The target was the ArpU family phage transcriptional regulator from Lentilactobacillus sunkii.

Target sequence: MGAVMHYSHIDKKASIQNAKEFLKEYEHFHRIEQRNEFALQSPMISDMPKGNSTGNSNEEKIVSHIDAAAYCTVIRNVIDGLENGIYRVILTDTYINSENFSNMEIREHIEKRQYRIEDAQFYRMKNEALLVFAEYCPRMPDINNPENADGVDLLVWKK

Starting minibinder: EERREKSRERLIKLIRRLIKLFERLLKSFGPSGNPERWENFEEVFGRLIERLERLLERVERRRRQ

Modelled complex:
């Protein structure tokens, strides 16, 4: 894995923070993805001829669903593609599972599936998982700055 | 009304930006080493882009009328 060479030019703390902020939004977008998916797959209900004349309300819901689906799809694919199984468990249990497991519970899940892991190793591996996620995550649309045509890079590079 | 027209213009700009970003994302999703995952990712984003393109056409037609 070539991640070590890239990290010498990267602000690790800032990149980890970006990954945390990005992943924290998964639950919100996933709820949008699930709700609007059912509504959008029933077009007769959503496009009933009651005069959807209140401007762009229906179109905005469709855009919101598409954006949420893209966000969640990228997150799931990046996590599922990580080679390190411990990293996959940590990120999945922290950000994907709706139960919001504590760090202690996540450590228990790792130990049940894999080798024993010490407390100091858990916190280090959590930060490593976030950093690897930031490396592999492609540039996504910048929700807070739609003028950013290039999208958001989770890695923060040293000058 | 004026507010509705401005809202449509913002929506059109957003849709066009998302299409560009999704096309770029589809191109930049690197070789993962798992062809099955890439094929699923490409299929999903292809459909999302198509939905955005159809939506853009619909909104633009309503604006012209």
């Amino acid at each position: 894995m070539g991640a070590v060479m890239h990290y010498s030019h990267i602000d690790k703390k800032a990149s980890i923070q970006n990954a945390k902020e990005f992943l924290k939004e998964y639950e919100h977008f996933h709820r949008i993805e699930q709700r609007n998916e059912f509504a959008l797959q029933s077009p007769m209900i959503s496009d009933m001829p009651k005069g959807n004349s209140t401007g762009n309300s229906n179109e905005e819901k469709i855009v919101s669903h598409i954006d949420a689906a893209a966000y969640c799809t990228v997150i799931r694919n990046v996590i599922d593609g990580l080679e390190n199984g411990i990293y996959r468990v940590i990120l999945t249990d922290t950000y994907i599972n709706s139960e919001n497991f504590s760090n202690m519970e996540i450590r228990e899940h790792i130990e049940k599936r894999q080798y024993r892991i010490e407390d100091a190793q858990f916190y280090r591996m959590k930060n490593e998982a976030l950093l690897v996620f930031a490396e592999y995550c492609p540039r996504m649309p910048d929700i807070n700055n739609p003028e950013n045509a290039d999208g958001v890079d989770l890695l923060v590079w040293k000058k | 009304e004026e507010r509705r027209e401005k809202s449509r213009e913002r929506l059109i700009k957003l849709i066009r930006r998302l299409i560009k970003l999704f096309e770029r994302l589809l191109k930049s999703f690197g070789p993962s080493g798992n062809p099955e995952r890439w094929e699923n990712f490409e299929e999903v984003f292809g459909r999302l882009i198509e939905r955005l393109e159809r939506l853009l056409e619909r909104v633009e037609r309503r604006r012209r009328q």

The complexes described here were modelled, and every binding outcome is a prediction drawn from them, not a measurement.

The first trial combined L11I, L14N and I15V in the binder's first helix, and came out behind the starting design in the prediction. I11 still lay against target N56 and E59 and also reached E60. However, N14 and V15 only grazed target V63, which L14 and I15 had both covered. A polar amide and a shorter side chain probably made a poorer cover for that valine.

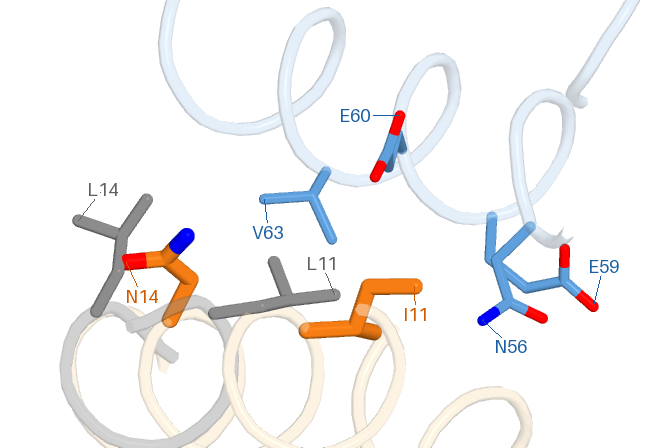
L11I and L14N beside target N56, E59, E60 and V63, with old side chains gray, new ones orange and target residues blue. Only one of the repeated predictions is pictured each time, with dashes for its possible hydrogen bonds; only those that persist from model to model count as bonds in the text.

R51W, in the second helix, was predicted to bind more weakly than the starting design. The arginine had hydrogen-bonded to target H65 while leaning on I66. Tryptophan kept the I66 contact but lost the bond, and may have fitted less well than a flexible chain with a polar tip.

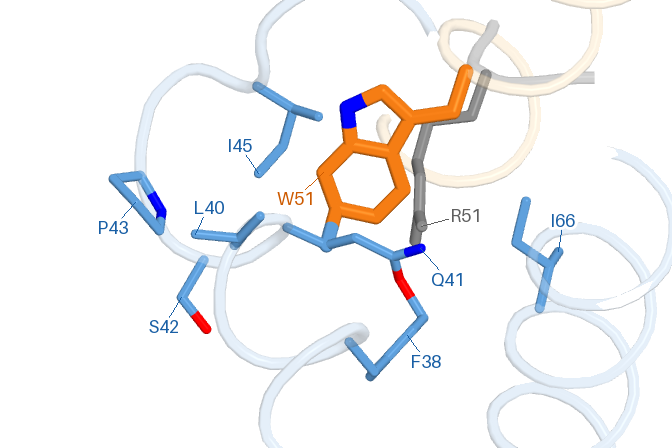
R51W with target L40, P43, I45 and I66.

Together, L18G, L21F and L55A were expected to reduce affinity greatly. Binder L18 and L21 had rested on target P141, and L55 on target E59 and I62; the variant could not be placed reliably. Glycine and alanine remove nonpolar surface, and glycine also loosens helices, though no single change could be blamed.

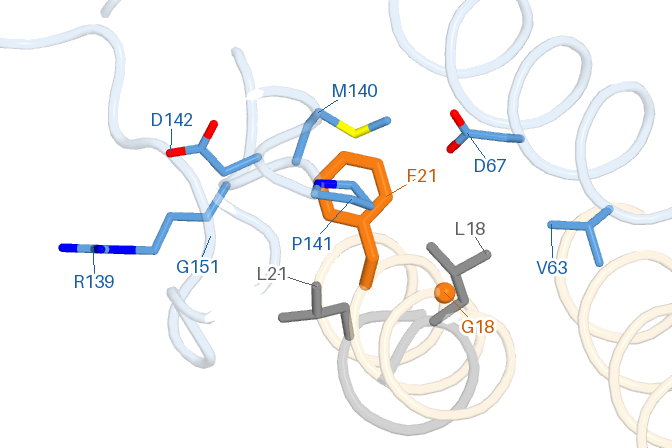
L18G and L21F overlaid on the earlier pose, near target V63, D67 and P141.

L52Q alone was predicted to bind far worse. This second-helix leucine had sat against target I66, and with glutamine no convincing complex emerged. The side chains are similar in size, so the likely cost was burying a polar amide against a hydrocarbon surface.

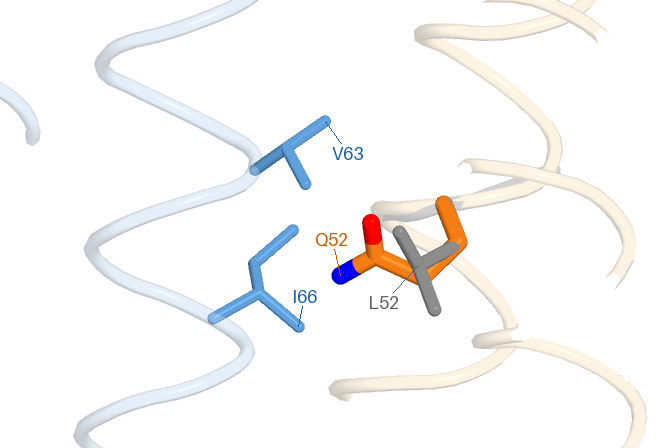
L52Q superimposed on the earlier pose, beside target V63 and I66.

R62K, near the binder's C terminus, came out ahead in the prediction and became the running best. Like arginine, lysine hydrogen-bonded to the backbone of target G55 and formed a salt bridge with E59. A positive charge suits that acidic neighbour, but the unchanged contacts did not explain the gain.

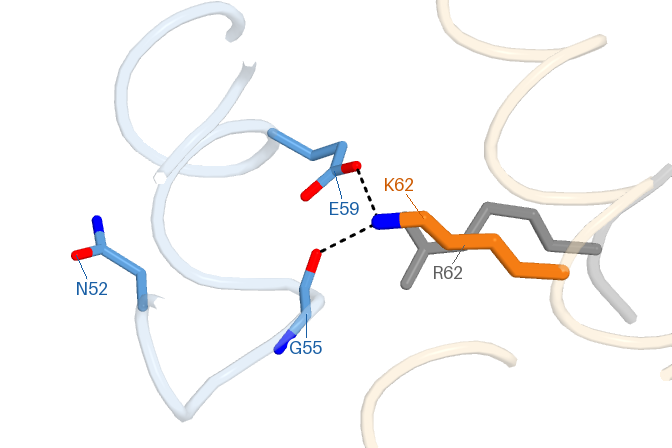
R62K with target N52, G55 and E59.

The next trial introduced L11Y, R17N and R51K, and was predicted to bind much more weakly. In the running best, L11 had met target N56 and E60, R17 had met P146, and R51 had engaged H65 and I66. The variant's placement was uncertain, so crowding by tyrosine and the shorter reach of the other replacements were only possible causes.

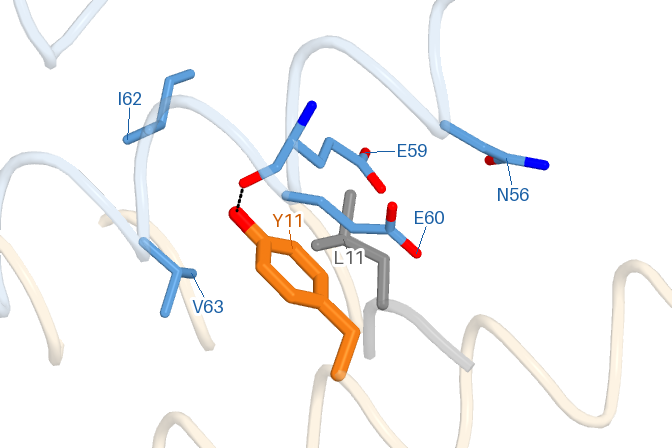
L11Y among target N56, E59, E60, I62 and V63.

Combining L11Y with F45T and L55Y also fell far behind in the prediction. Binder F45 had spanned target A70, T73 and V74, a patch that threonine is probably too small to cover. The tyrosines meanwhile added bulk where leucines had fitted along the target from N56 to I62. No dependable binding mode remained to distinguish these effects.

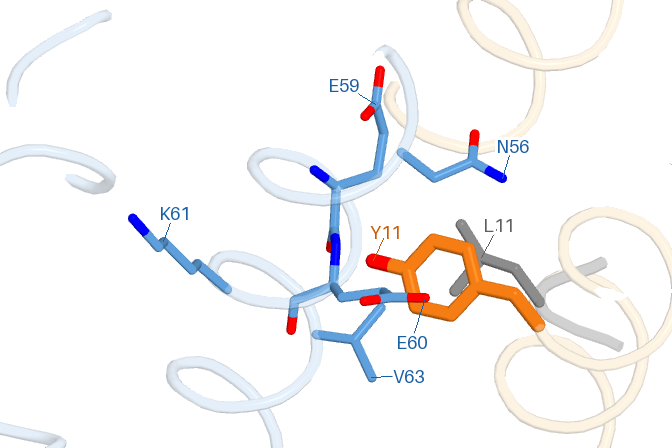
L11Y laid onto the earlier pose, near target N56, E59, E60 and V63.

A large loss of affinity was expected from R8H, L25Q and R58N. Binder R8 had only brushed target N56, but L25 had nestled against target P138 and M140, and R58 had formed a salt bridge with target E59. The variant found no clear position, plausibly because it gave up nonpolar packing and a charge pair together.

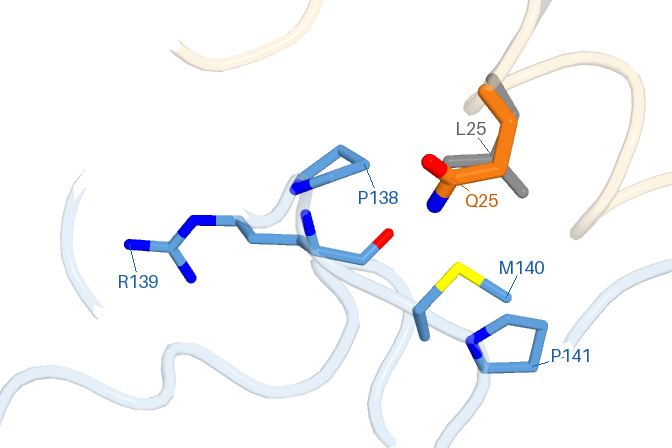
L25Q on the earlier pose, facing target P138, R139, M140 and P141.

R8K left predicted binding about the same and was not kept. Either side chain merely skimmed target N56. The hydrogen bond from binder R51 to target H65 also disappeared without evident cost, suggesting that this bond alone did not account for the R51W result.

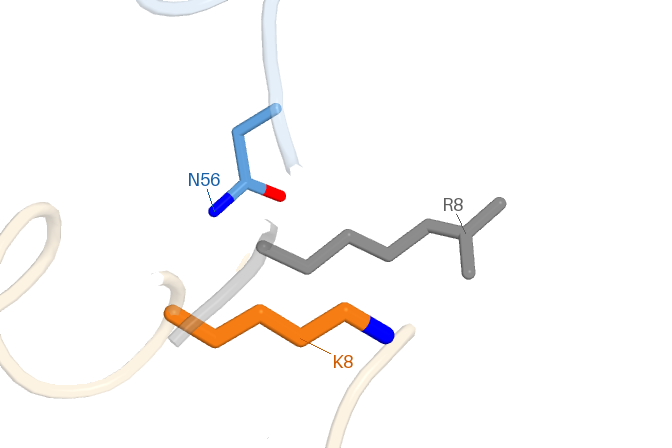
R8K beside target N56.

G30K, in the loop between the binder's helices, was predicted to bind more tightly and joined R62K in the running best. Glycine had made no lasting contact, whereas K30 hydrogen-bonded through its backbone to target Y136, and binder P31 settled against target N77. Because the bond used the backbone, the benefit may have come from loop positioning more than charge.

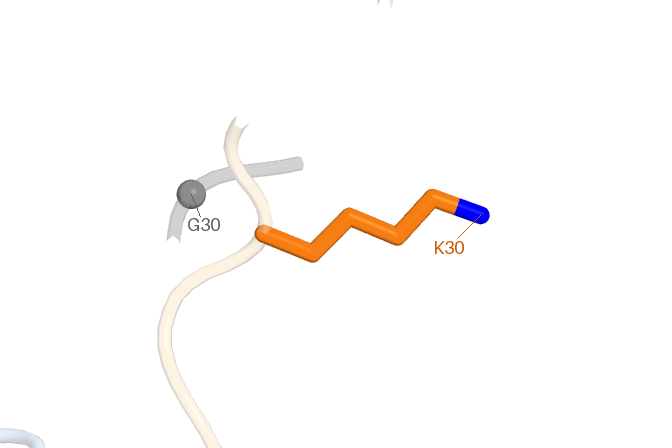
G30K with the old binder laid onto the new pose and no target residue close enough to draw.

R17M, L21N and S32T together were expected to enhance affinity, and all were carried forward. R17 had bonded to the backbone of target P146 and touched E147 and A149; M17 instead lay on P141 and P146, whose nonpolar rings suit methionine. N21 kept the leucine's contact with target P141 but not D150. In the binder's loop, S32's bond to the backbone of target G81 gave way to one from the T32 backbone to target Y136. Binder L14 also gained target I143. No change could be credited individually.

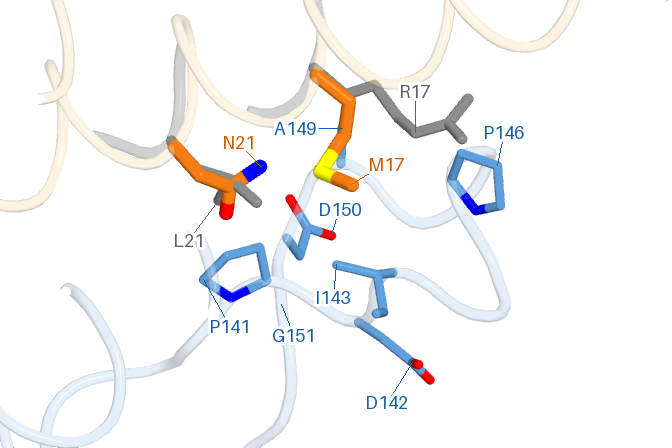
R17M and L21N near target P141, I143, P146 and D150.

With R8K, G33L and L55V, the design was predicted to bind far worse and could not be positioned with confidence. Binder R8 had been marginal at target N56, as had G33 at target D80 and G81, while L55 had pressed against target E59 and I62. Since R8K had been neutral alone, the likelier causes were losing a flexible loop glycine or shortening L55.

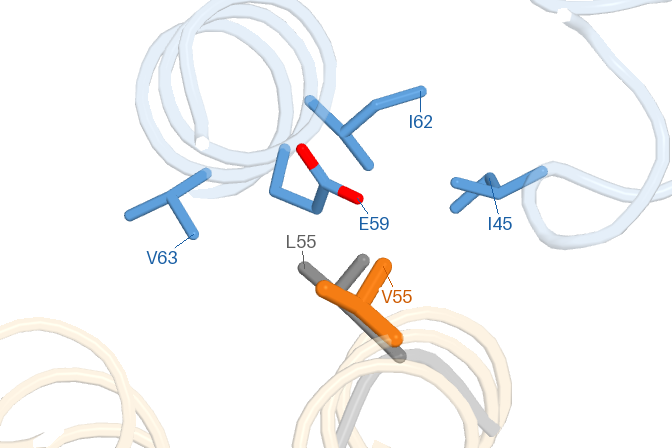
L55V overlaid on the earlier pose, with target I45, E59, I62 and V63.

I15E came out far behind in the prediction. The first-helix isoleucine had covered target V63, and the variant gave no trustworthy complex. Glutamate there would presumably have to shed water without a compensating partner for its charge.

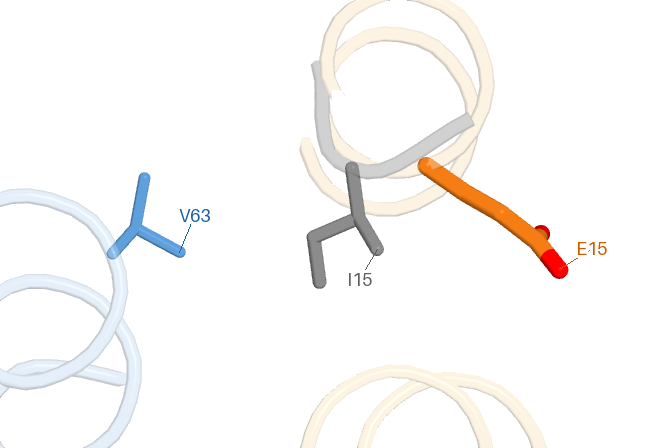
I15E placed on the earlier pose, next to target V63.

R8K, tried alone on the updated running best, made no appreciable difference to predicted affinity and was set aside. Lysine, like arginine, hardly reached target N56, as befits a position at the rim.

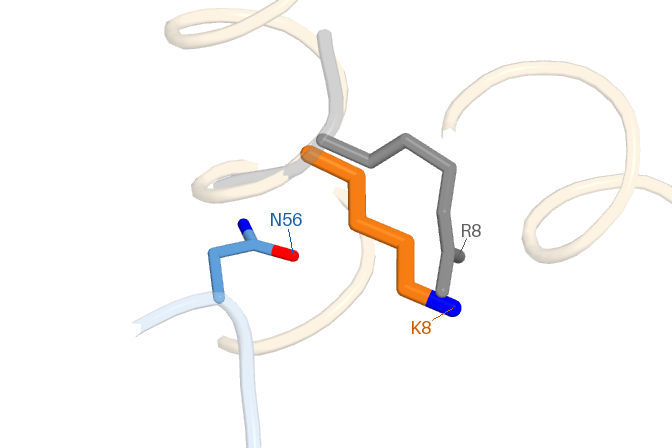
R8K and the nearby target N56.

M17A, L25I and P31K came out about level in the prediction and were not adopted. A17 touched target E147 instead of P141 and P146, I25 preserved the contacts with target P138 and M140, and K31 lost the proline's hold on target N77. Binder K20 and N21 picked up target A149, and N21 bonded to the backbone of N148, perhaps offsetting the losses.

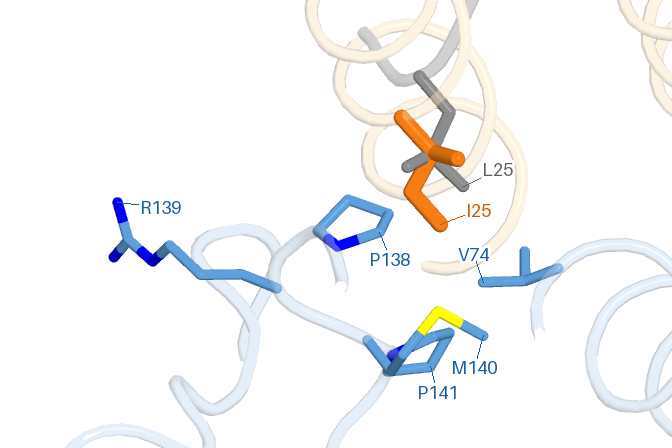
L25I with target V74, P138, M140 and P141.

The charge reversal E39K, in the binder's loop, was expected to reduce affinity. Neither residue made steady contact with the target, so the effect was probably indirect. The loop gained contacts with target V78, D80 and Y136, but binder L14 lost target I143, and M17 and L18 lost target P141.

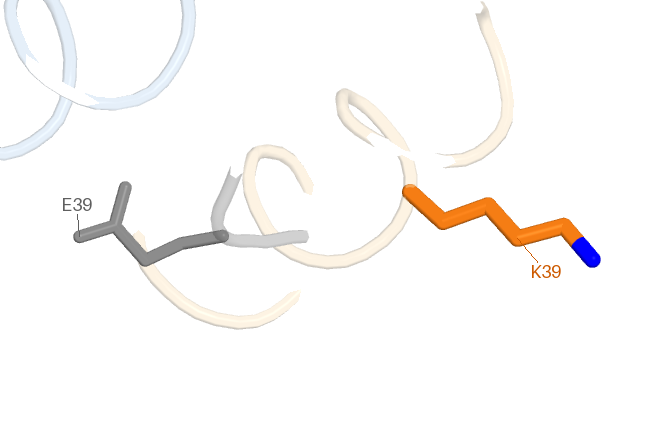
E39K with the old binder superimposed on the new pose and no target residue within drawing range.

L14F was predicted to bind about as well as the running best, which stayed unchanged. Phenylalanine bridged target V63 and I143 just as leucine had, so the site apparently had room for a larger nonpolar group. Elsewhere, binder S7 gained target T54 while M17 lost target P141.

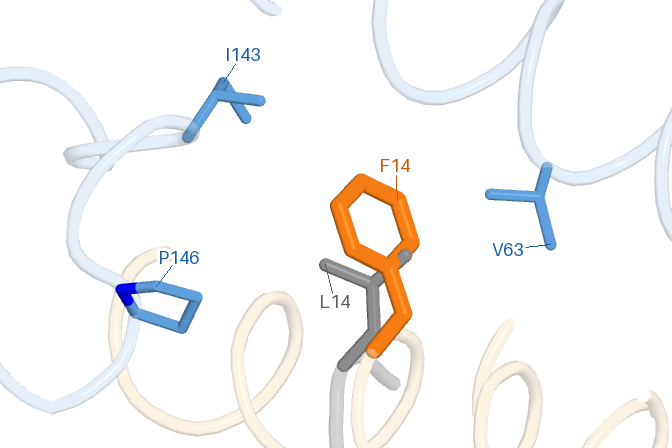
L14F beside target V63, I143 and P146.

Weaker binding was predicted for R51M. Methionine touched target L40 in place of H65 and I66, and the binder's first helix lost contacts with target V63 and P141. As with tryptophan, a largely nonpolar replacement seemed unable to reproduce arginine's overall fit.

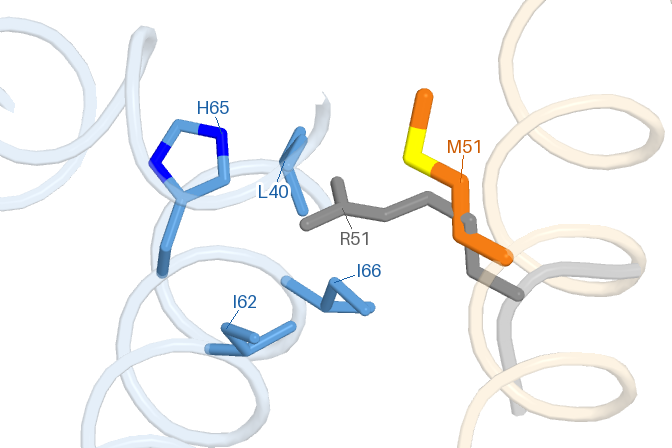
R51M among target L40, I62, H65 and I66.

The best design overall carried R17M, L21N, G30K, S32T and R62K, and was predicted to bind far better than the start.

Final sequence: EERREKSRERLIKLIRMLIKNFERLLKSFKPTGNPERWENFEEVFGRLIERLERLLERVERKRRQ

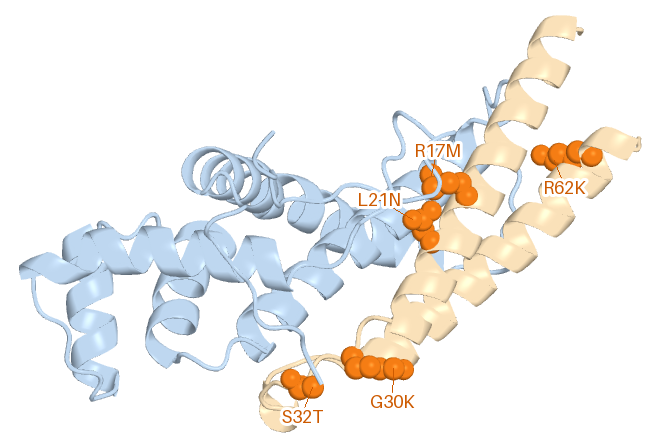
The whole final complex, with the target pale blue, the binder pale orange and side chains that differ from the start as orange spheres.

For this target, the predictions favored a nonpolar face along the target helix from E59 to N77: aliphatic side chains at binder L11, I15, L48, L52 and L55, aromatic ones at F22, F41 and F45, and leucine or phenylalanine at 14. Of these, F22, F41 and L48 were supported by contacts alone. Binder M17, L18, N21, L25 and F29 covered the target loop from P138 to P146, with some latitude at 17 and 21. Around that core, the predictions preferred arginine at binder position 51, lysine at 62 beside target E59, and a connecting loop whose backbone reached target Y136. They disfavored charge or polarity at binder positions 15 and 52, tryptophan or methionine at 51, and lysine at 39. Shrinking binder L18, F45 or L55, making L14 or L25 polar, and putting tyrosine at 11 also looked risky, though these were tried only alongside other changes.